The target is the S-fimbrial protein subunit SfaG from Enterobacteriaceae.

Target sequence: MADSPMMKKYALALGLILSNSAMAYNTSDTIQVQVTGQIITAVCEVELDNTVSLGQIARQDLSVPGGNSAPVTFAVKLTNCSPELSKVTIAFSGTPYTADPDFSSAIYANELADGAQDVGLQLLNLDGNALINLANGVNYTMPLIPGSGSKVLSFIARMYTPHGTPTAGDFKSAVTLNFTYE

Starting nanobody, numbered sequentially along the chain: QVQLQESGGGLVQAGGSLRLSCAASGHTSRIQFMGWFRQAPGKEREFVGAIERKLGLTSYADSVKDRFTISRDNAKNTVYLEMNNLKPEDTAVYYCAAVSPFGPDLRDESQYDYWGQGTQVTVSS

Backbone model:
């Protein structure tokens, strides 16, 4: 069911510039009304740490095919949201894991060519009723409460090893989040 | 090679409860997600719910939300479906499924690699 509250409050800023004449003549009174307004784009301000660190992960913790590291939680904070917004959609994009094409729809690649091999990045939503693997090209939509002005969205990041044979090395995977509002 | 075995099905009166189990054996280290599906007579198989095994994150179909709970015991490689306030429309064969890599939507049965044989749940009015 549609649950959008209908806020039909239109505020016009009414400016009255009174004439310098203090004498009241019944023949004419002039009231100057200034109509002002602003056209804005309905958005939120987005706060997200530049870097989510997975820390150091022992190879033995990734020693079986399909294994994963301990998850790290991170958050996207939406603040100063326009009061009419009712949902946000986040489009996730990054480098898919193509070293084994079977996993390109599931995890992101390590972008460091000389870095750790046989590992990728898996992102999952932590909130919401639907469990979503936030792979390259996935959209994630969450409701916003109109007028609330803020929302915190929580996620986890973890390494995933397709074959259980990761090599030692550094790991970096850049994921771009693109926000659209309704 | 993963084998899944469901148990705990049976006959129950409407309003009653059942707990289904799905024991996984074999090469289970790759299994990240396990799901429950059901098929009523004459209908297509439908999603019931899923769990991410390490953290216990869950997802449910709208029709069973608030009545069904999925949990796991990783020491036993077992996932449970606790079904409460059962209704006659919950009558179906219940299937356990498992997957390692998956696409974005665990409600899509085509993403699951391994399936159990099913267990019958019958809810009488």
């Amino acid at each position: 069911m549609a649950d959008s509250p209908m806020m039909k409050k239109y505020a016009l800023a009414l400016g009255l510039i009174l004439s310098n004449s203090a004498m009241a003549y019944n023949t004419s009174d002039t009231i100057q009304v200034q109509v002002t307004g602003q056209i804005i784009t309905a958005v939120c301000e987005v706060e997200l740490d530049n870097t989510v660190s997975l820390g150091q992960i022992a190879r033995q913790d990734l020693s079986v095919p399909g294994g994963n590291s301990a998850p790290v939680t991170f958050a996207v904070k939406l603040t100063n949201c326009s009061p009419e917004l009712s949902k946000v959609t986040i489009a996730f994009s990054g480098t898919p894991y193509t070293a084994d094409p079977d996993f390109s729809s599931a995890i992101y690649a390590n972008e460091l060519a000389d870095g750790a091999q046989d590992v990728g990045l898996q992102l999952l939503n932590l909130d919401g009723n639907a469990l979503i693997n936030l792979a390259n090209g996935v959209n994630y939509t969450m409701p916003l409460i109109p007028g609330s002005g803020s929302k915190v969205l929580s996620f986890i990041a973890r390494m995933y090893t397709p074959h259980g044979t990761p090599t030692a090395g550094d790991f970096k995977s850049a994921v771009t989040l693109n926000f659209t509002y309704e | 090679q993963v084998q899944l075995q469901e148990s705990g099905g049976g006959l129950v009166q409407a309003g009653g409860s059942l707990r289904l189990s799905c024991a996984a054996s074999g090469h289970t280290s790759r299994i990240q997600f396990m799901g429950w599906f059901r098929q009523a007579p004459g209908k297509e198989r439908e999603f019931v719910g899923a769990i991410e095994r390490k953290l216990g994150l869950t997802s449910y179909a709208d029709s069973v939300k608030d009545r069904f709970t999925i949990s796991r015991d990783n020491a036993k490689n077992t996932v449970y479906l606790e079904m409460n306030n059962l209704k006659p429309e919950d009558t179906a064969v219940y299937y356990c499924a498992a997957v390692s890599p998956f696409g974005p939507d665990l409600r899509d049965e085509s993403q699951y690699d391994y399936w159990g044989q099913g267990t019958q749940v019958t809810v009488s009015s």

All structures and binding changes here come from computed predictions for each variant, not from measurements.

## Trial 1: R30E

The binder's R30, in CDR1, rests against P65 and G66 in a target loop. Is the R30E variant predicted to bind better than, worse than or the same as its parent, the starting design?

Worse, by the prediction. The variant has no reliable modelled pose, so its contacts cannot be read. Glutamate is shorter than arginine and opposite in charge, and it may suit the backbone carbonyls of this loop less well. The parent keeps R30.

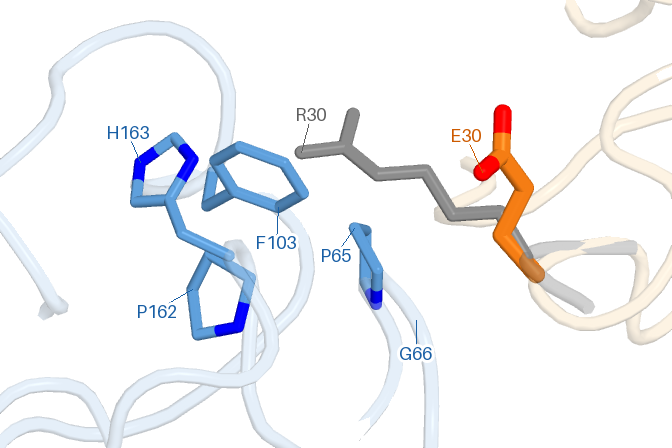
R30E near target residues P65, G66, F103, P162 and H163, with the old side chain in gray, the new one in orange and the target's residues in blue. These views use one predicted model apiece and draw its polar contacts as dashes; some don't hold up in repeat predictions, and the text doesn't count them.

## Trial 2: L106T

In CDR3, the binder's L106 lies against L131 on a target strand. What is the likely effect of L106T?

Likely a large gain in binding. T106 still touches the target's L131, but now the two backbones hydrogen-bond, and the threonine side chain also bonds to the L131 backbone. Elsewhere, the binder's R30 reaches the target's F103 and the binder's R107 meets the target's A130. The binder's L57 loses touch with L131, and its S100 and F102 give up hydrogen bonds to the target's Y160 and N133, respectively.

Threonine is compact, favors an extended backbone and carries a hydroxyl, so it probably lets CDR3 settle along the strand and pair with it. This variant becomes the parent.

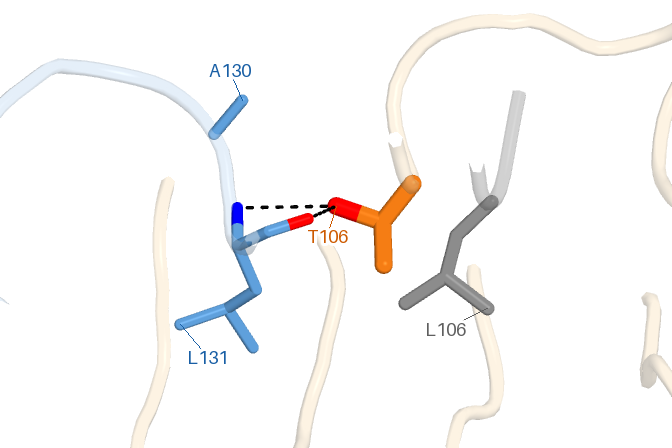
L106T beside target residues A130 and L131.

## Trial 3: L57Y, G103S and D108Y

The binder's L57, in CDR2, contacts the target's L126. In CDR3, G103 only grazes the target's N133, and D108 has no lasting contact. If L57Y, G103S and D108Y go in together, is the modelled complex more or less stable?

More stable, in the model. Y57 keeps the contact with L126 and extends to the target's I156, while S103 still only grazes N133 and Y108 stays clear of the target. The binder's D105 also comes to rest on the target's I132.

A broad aromatic ring could cover the hydrophobic L126 and I156 better than leucine does. The edits arrive together, however, so none can be given the credit. All three pass into the new parent.

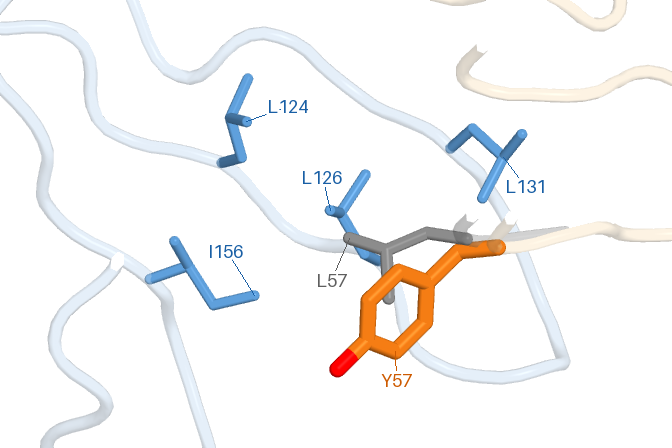
L57Y with target residues L124, L126, L131 and I156.

## Trial 4: Q32D

The binder's Q32, in CDR1, hydrogen-bonds to the target's Q122. Is the Q32D variant expected to bind more tightly or more loosely than the parent?

It is expected to bind more tightly. D32 preserves the bond to Q122 and adds a salt bridge with the target's R158. In CDR3, the binder's P104 gains contact with the target's V138, while the binder's F102 draws away from the target's A106, I107 and Y160.

The likely reason is that aspartate can still accept a hydrogen bond while offering a negative charge to the nearby arginine, which neutral glutamine cannot. Q32D joins the parent.

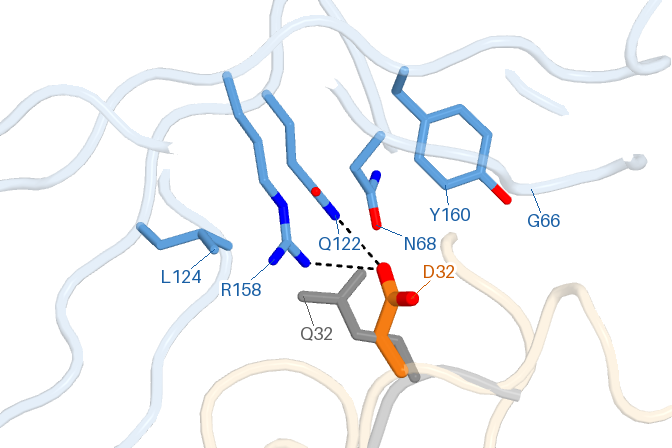
Q32D among target residues G66, N68, Q122, L124, R158 and Y160.

## Trial 5: L55I

In CDR2, the binder's L55 sits against the target's P71. What is the verdict on L55I?

Unfavorable, with much weaker predicted binding. I55 still touches P71, but other contacts shift. The binder's F33 and E52 both lose the target's L126, with F33 picking up the target's N133, and the binder's K54 loses its hydrogen bond to the target's N68.

Isoleucine is as hydrophobic as leucine but branches closer to the backbone. That shape may disturb the CDR2 loop enough to displace nearby side chains. L55 stays.

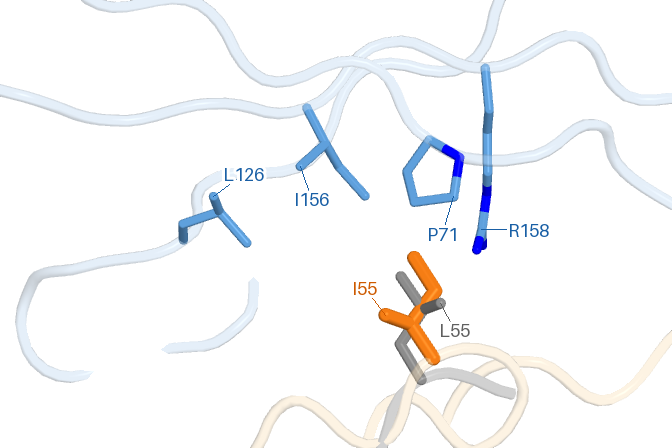
L55I near target residues P71, L126, I156 and R158.

## Trial 6: Q111E

The binder's Q111, in CDR3, makes no consistent contact with the target. True or false: the Q111E variant is predicted to outperform the parent.

False, the two roughly tie in predicted binding. E111 also stays away from the target, and the binder's P104 loses contact with the target's V138 at no evident cost. The added charge probably matters little because it has no partner across the interface. The parent is unchanged.

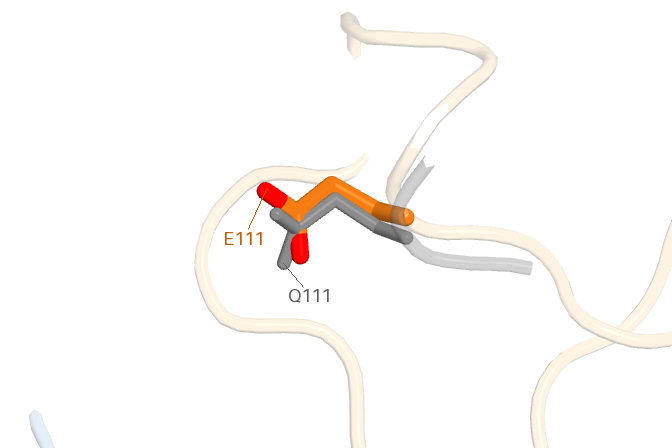
Q111E, with no target residue close enough to be drawn.

## Trial 7: T106R

The binder's T106 lies against the target's L131 and hydrogen-bonds to its backbone through both main chain and side chain. Is predicted binding better, worse or the same with T106R?

It is predicted to be far worse, and no dependable pose emerges. Arginine can donate hydrogen bonds, but only from the end of a long, charged side chain. It probably cannot reproduce the short reach of threonine's hydroxyl to the strand. The edit is dropped.

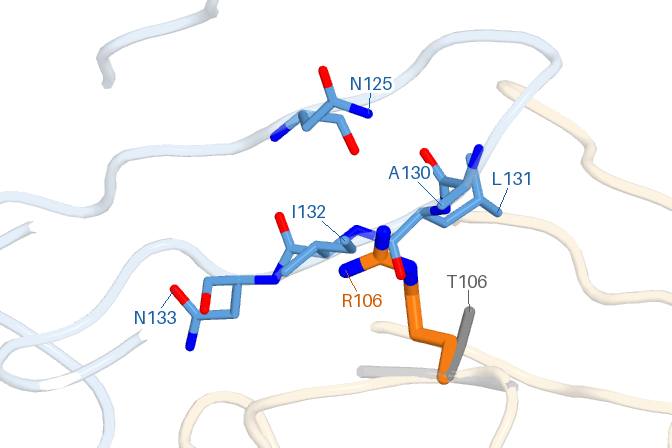
T106R, laid onto the parent's pose, with target residues N125, A130, L131, I132 and N133.

## Trial 8: D105E

The binder's D105, in CDR3, leans on the target's I132. What is D105E likely to do?

Likely a large loss in binding, with no trustworthy placement of the binder. The charge is the same and the side chain is just one methylene longer, so the contact with I132 does little to explain the result. One possibility is that the shorter aspartate helps shape CDR3 where it meets the strand. The parent retains D105.

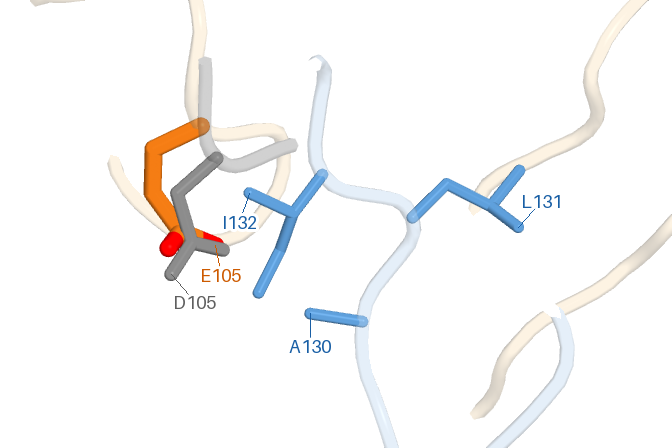
D105E beside target residues A130, L131 and I132.

## Trial 9: P101N

The binder's P101, in CDR3, nestles against the target's F103, A106 and Y160, and its backbone hydrogen-bonds to the target's N133. With P101N, would the modelled complex be more or less stable?

Much less stable, according to the prediction, which leaves the pose uncertain. Proline offers a nonpolar ring to this largely aromatic patch and also restrains the loop. Asparagine is polar and more flexible, so it plausibly gives up both advantages. P101 is kept.

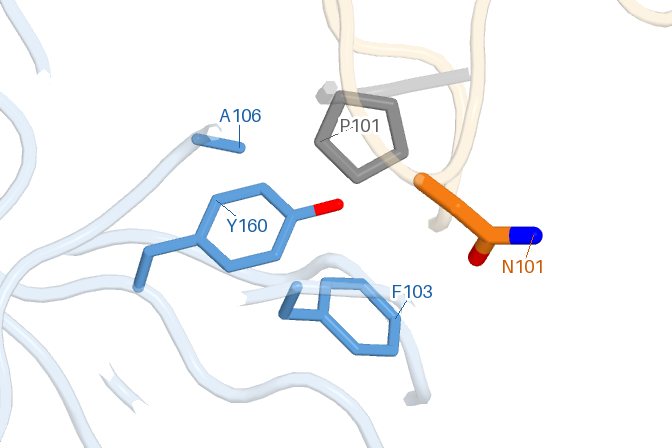
P101N with target residues F103, A106 and Y160.

## Trial 10: T106N

The parent's T106 holds the target's L131 through close contact and hydrogen bonds to its backbone. Should the T106N variant bind more tightly or more loosely?

Far more loosely, in the prediction, and without a well-defined pose. Asparagine is fairly small and can form hydrogen bonds, but its amide has a different geometry from a hydroxyl, and it lacks threonine's branch next to the backbone. Polarity alone does not seem to be enough here. The parent stands.

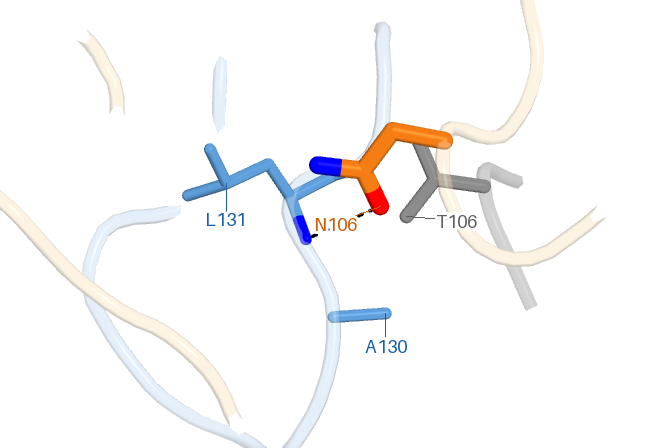
T106N next to target residues A130 and L131.

## Trial 11: I51T

The binder's I51, in CDR2, makes only glancing contact with the target's L131. What is the call on I51T?

Unfavorable: predicted binding falls sharply. T51 brushes L131 much as before, so the direct contact does not account for the loss. The binder's F33 and E52 leave the target's L126, and its R30 leaves the target's P65. New contacts form from the binder's F33, E52 and F102 to the target's N133, R158 and A106, respectively.

This position usually points into a nanobody's core, so a smaller, polar residue may weaken the support beneath CDR2. I51 remains.

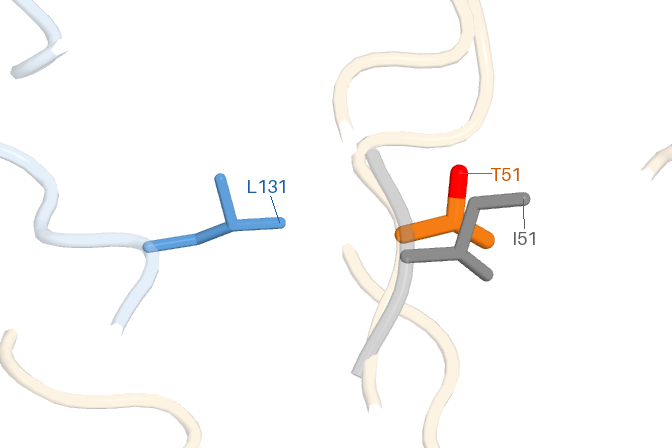
I51T near target residue L131.

## Trial 12: T106I

The binder's T106 pairs with the backbone of the target's L131 and bonds to it through its hydroxyl as well. True or false: the T106I variant would beat the parent in predicted binding.

False, it is predicted to underperform by a wide margin, and its pose is unresolved. Isoleucine shares threonine's branching but is larger and has no hydroxyl. Taken with leucine, arginine and asparagine, this suggests that the site favors a compact shape and a well-placed hydroxyl together. T106 stays in the parent.

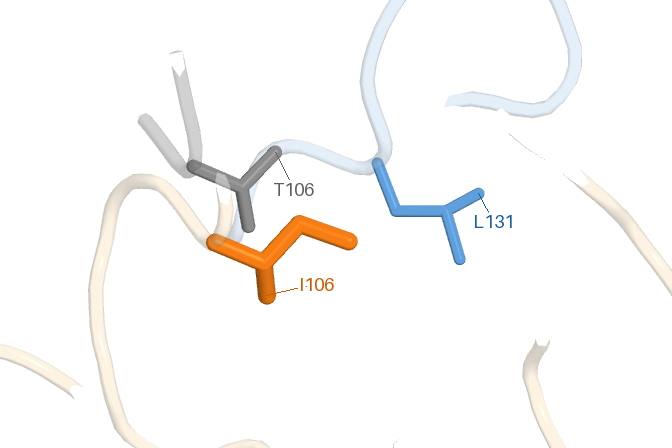
T106I beside target residue L131.

## Trial 13: S59M

The binder's S59, in CDR2, sits against the target's A130 and L131. Does the prediction make S59M better than the parent, worse or the same?

Far worse, with no convincing model of the complex. Although A130 and L131 are nonpolar, serine already reaches them with a very short side chain. There may simply be no room for methionine. The edit is not carried forward.

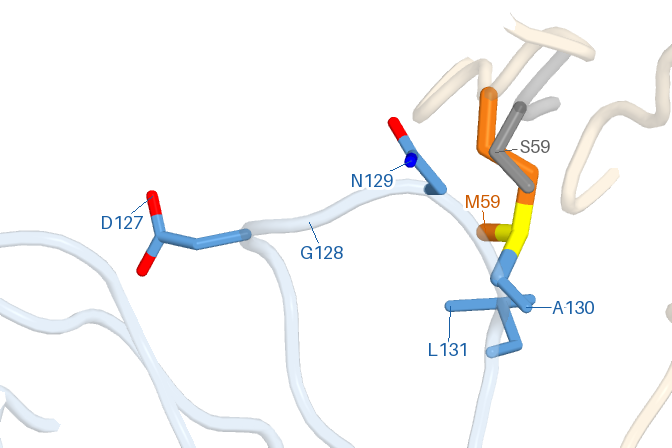
S59M with target residues D127, G128, N129, A130 and L131.

## Trial 14: S29W, Y57K and S59D

In CDR1, the binder's S29 hydrogen-bonds to the backbone of the target's P65. In CDR2, Y57 covers the target's L126 and I156, and S59 touches the target's A130 and L131. What is the likely effect of combining S29W, Y57K and S59D?

Likely a steep drop in binding, and the variant cannot be placed with confidence. Tryptophan replaces a small hydroxyl-bearing side chain with a bulky ring, while lysine and aspartate bring charges to mostly nonpolar surfaces. Any of these could hurt, and the trial cannot separate them. None enters the parent.

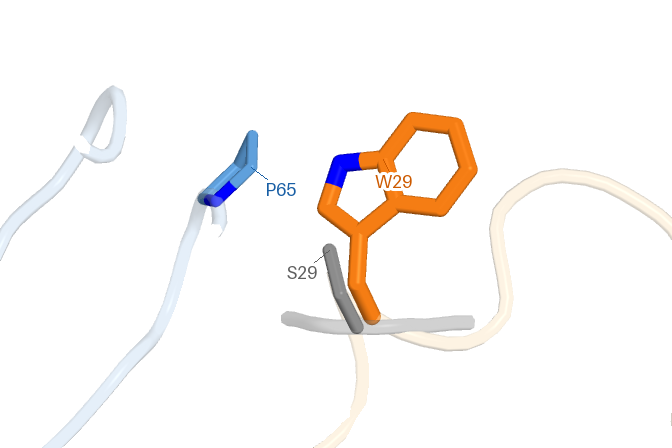
S29W, laid onto the parent's pose, near target residue P65.

## Trial 15: K54A

The binder's K54, in CDR2, lies along the target's N68 and hydrogen-bonds both to it and to the backbone of the target's G66. If K54A goes in, is the modelled complex more or less stable?

Less stable, as modelled. A54 only skims the target's N68 and R158, and the binder's S59 loses contact with the target's A130. Alanine has neither lysine's reach nor its amino group, so the loss of hydrogen bonds to this loop is the likely cause. The parent keeps K54.

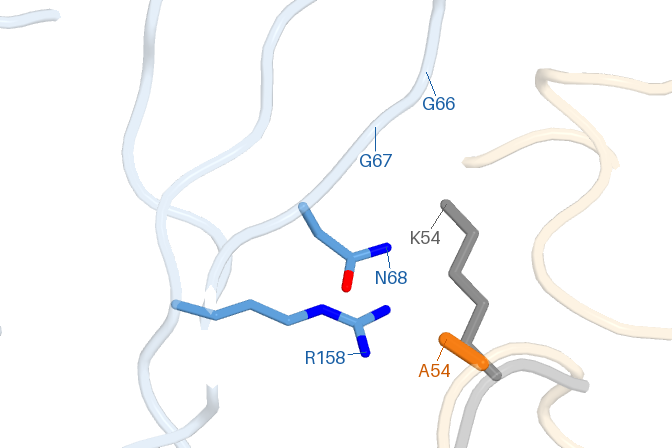
K54A among target residues G66, G67, N68 and R158.

## What the predictions favor

The best design is the one from trial 4, carrying Q32D, L57Y, G103S, L106T and D108Y. It is predicted to bind far better than the starting nanobody, with a confidently modelled interface.

Final sequence: QVQLQESGGGLVQAGGSLRLSCAASGHTSRIDFMGWFRQAPGKEREFVGAIERKLGYTSYADSVKDRFTISRDNAKNTVYLEMNNLKPEDTAVYYCAAVSPFSPDTRYESQYDYWGQGTQVTVSS

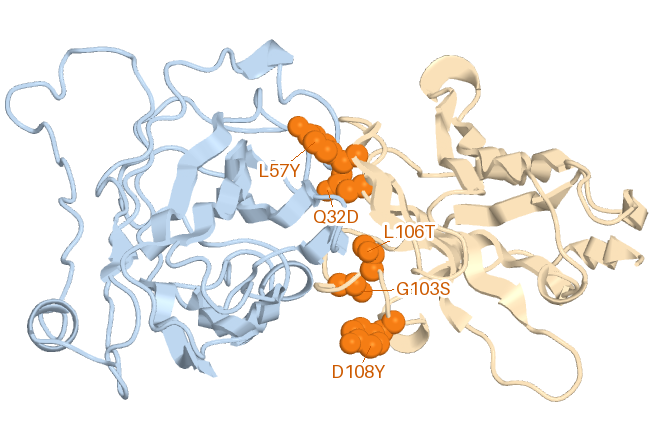
The whole final complex, with the target in pale blue, the binder in pale orange and the side chains that differ from the start as orange spheres.

Above all, the predictions favor a CDR3 that runs along the target's strand from A130 to N133. The binder's P104 and T106 pair backbone to backbone with the target's N133 and L131, and threonine does far better at 106 than any other residue tried. The short D105 lies between them, and P101 sets a rigid, nonpolar ring against the target's F103, A106 and Y160.

Around the target's R158, the modelled interface uses acidic side chains, with salt bridges from the binder's D32 and E52. The target's loop from P65 to N68 is held by the binder's S29, R30 and K54, with R30 also hydrogen-bonding to the target's H163 and the backbone of P162. Long, basic residues are preferred at 30 and 54 over the replacements tried.

The target's nonpolar P71, L126, L131 and I156 are covered by the binder's L55, F33 and Y57, with a small S59 alongside, although the benefit of Y57 is never isolated. The predictions argue against extra length at binder positions 59 and 105, and against the polar replacements tried at 51 and 101. Even swaps that look conservative, such as L55I and D105E, carry a large predicted cost, which suggests that exact shape matters as much as chemical class on this surface.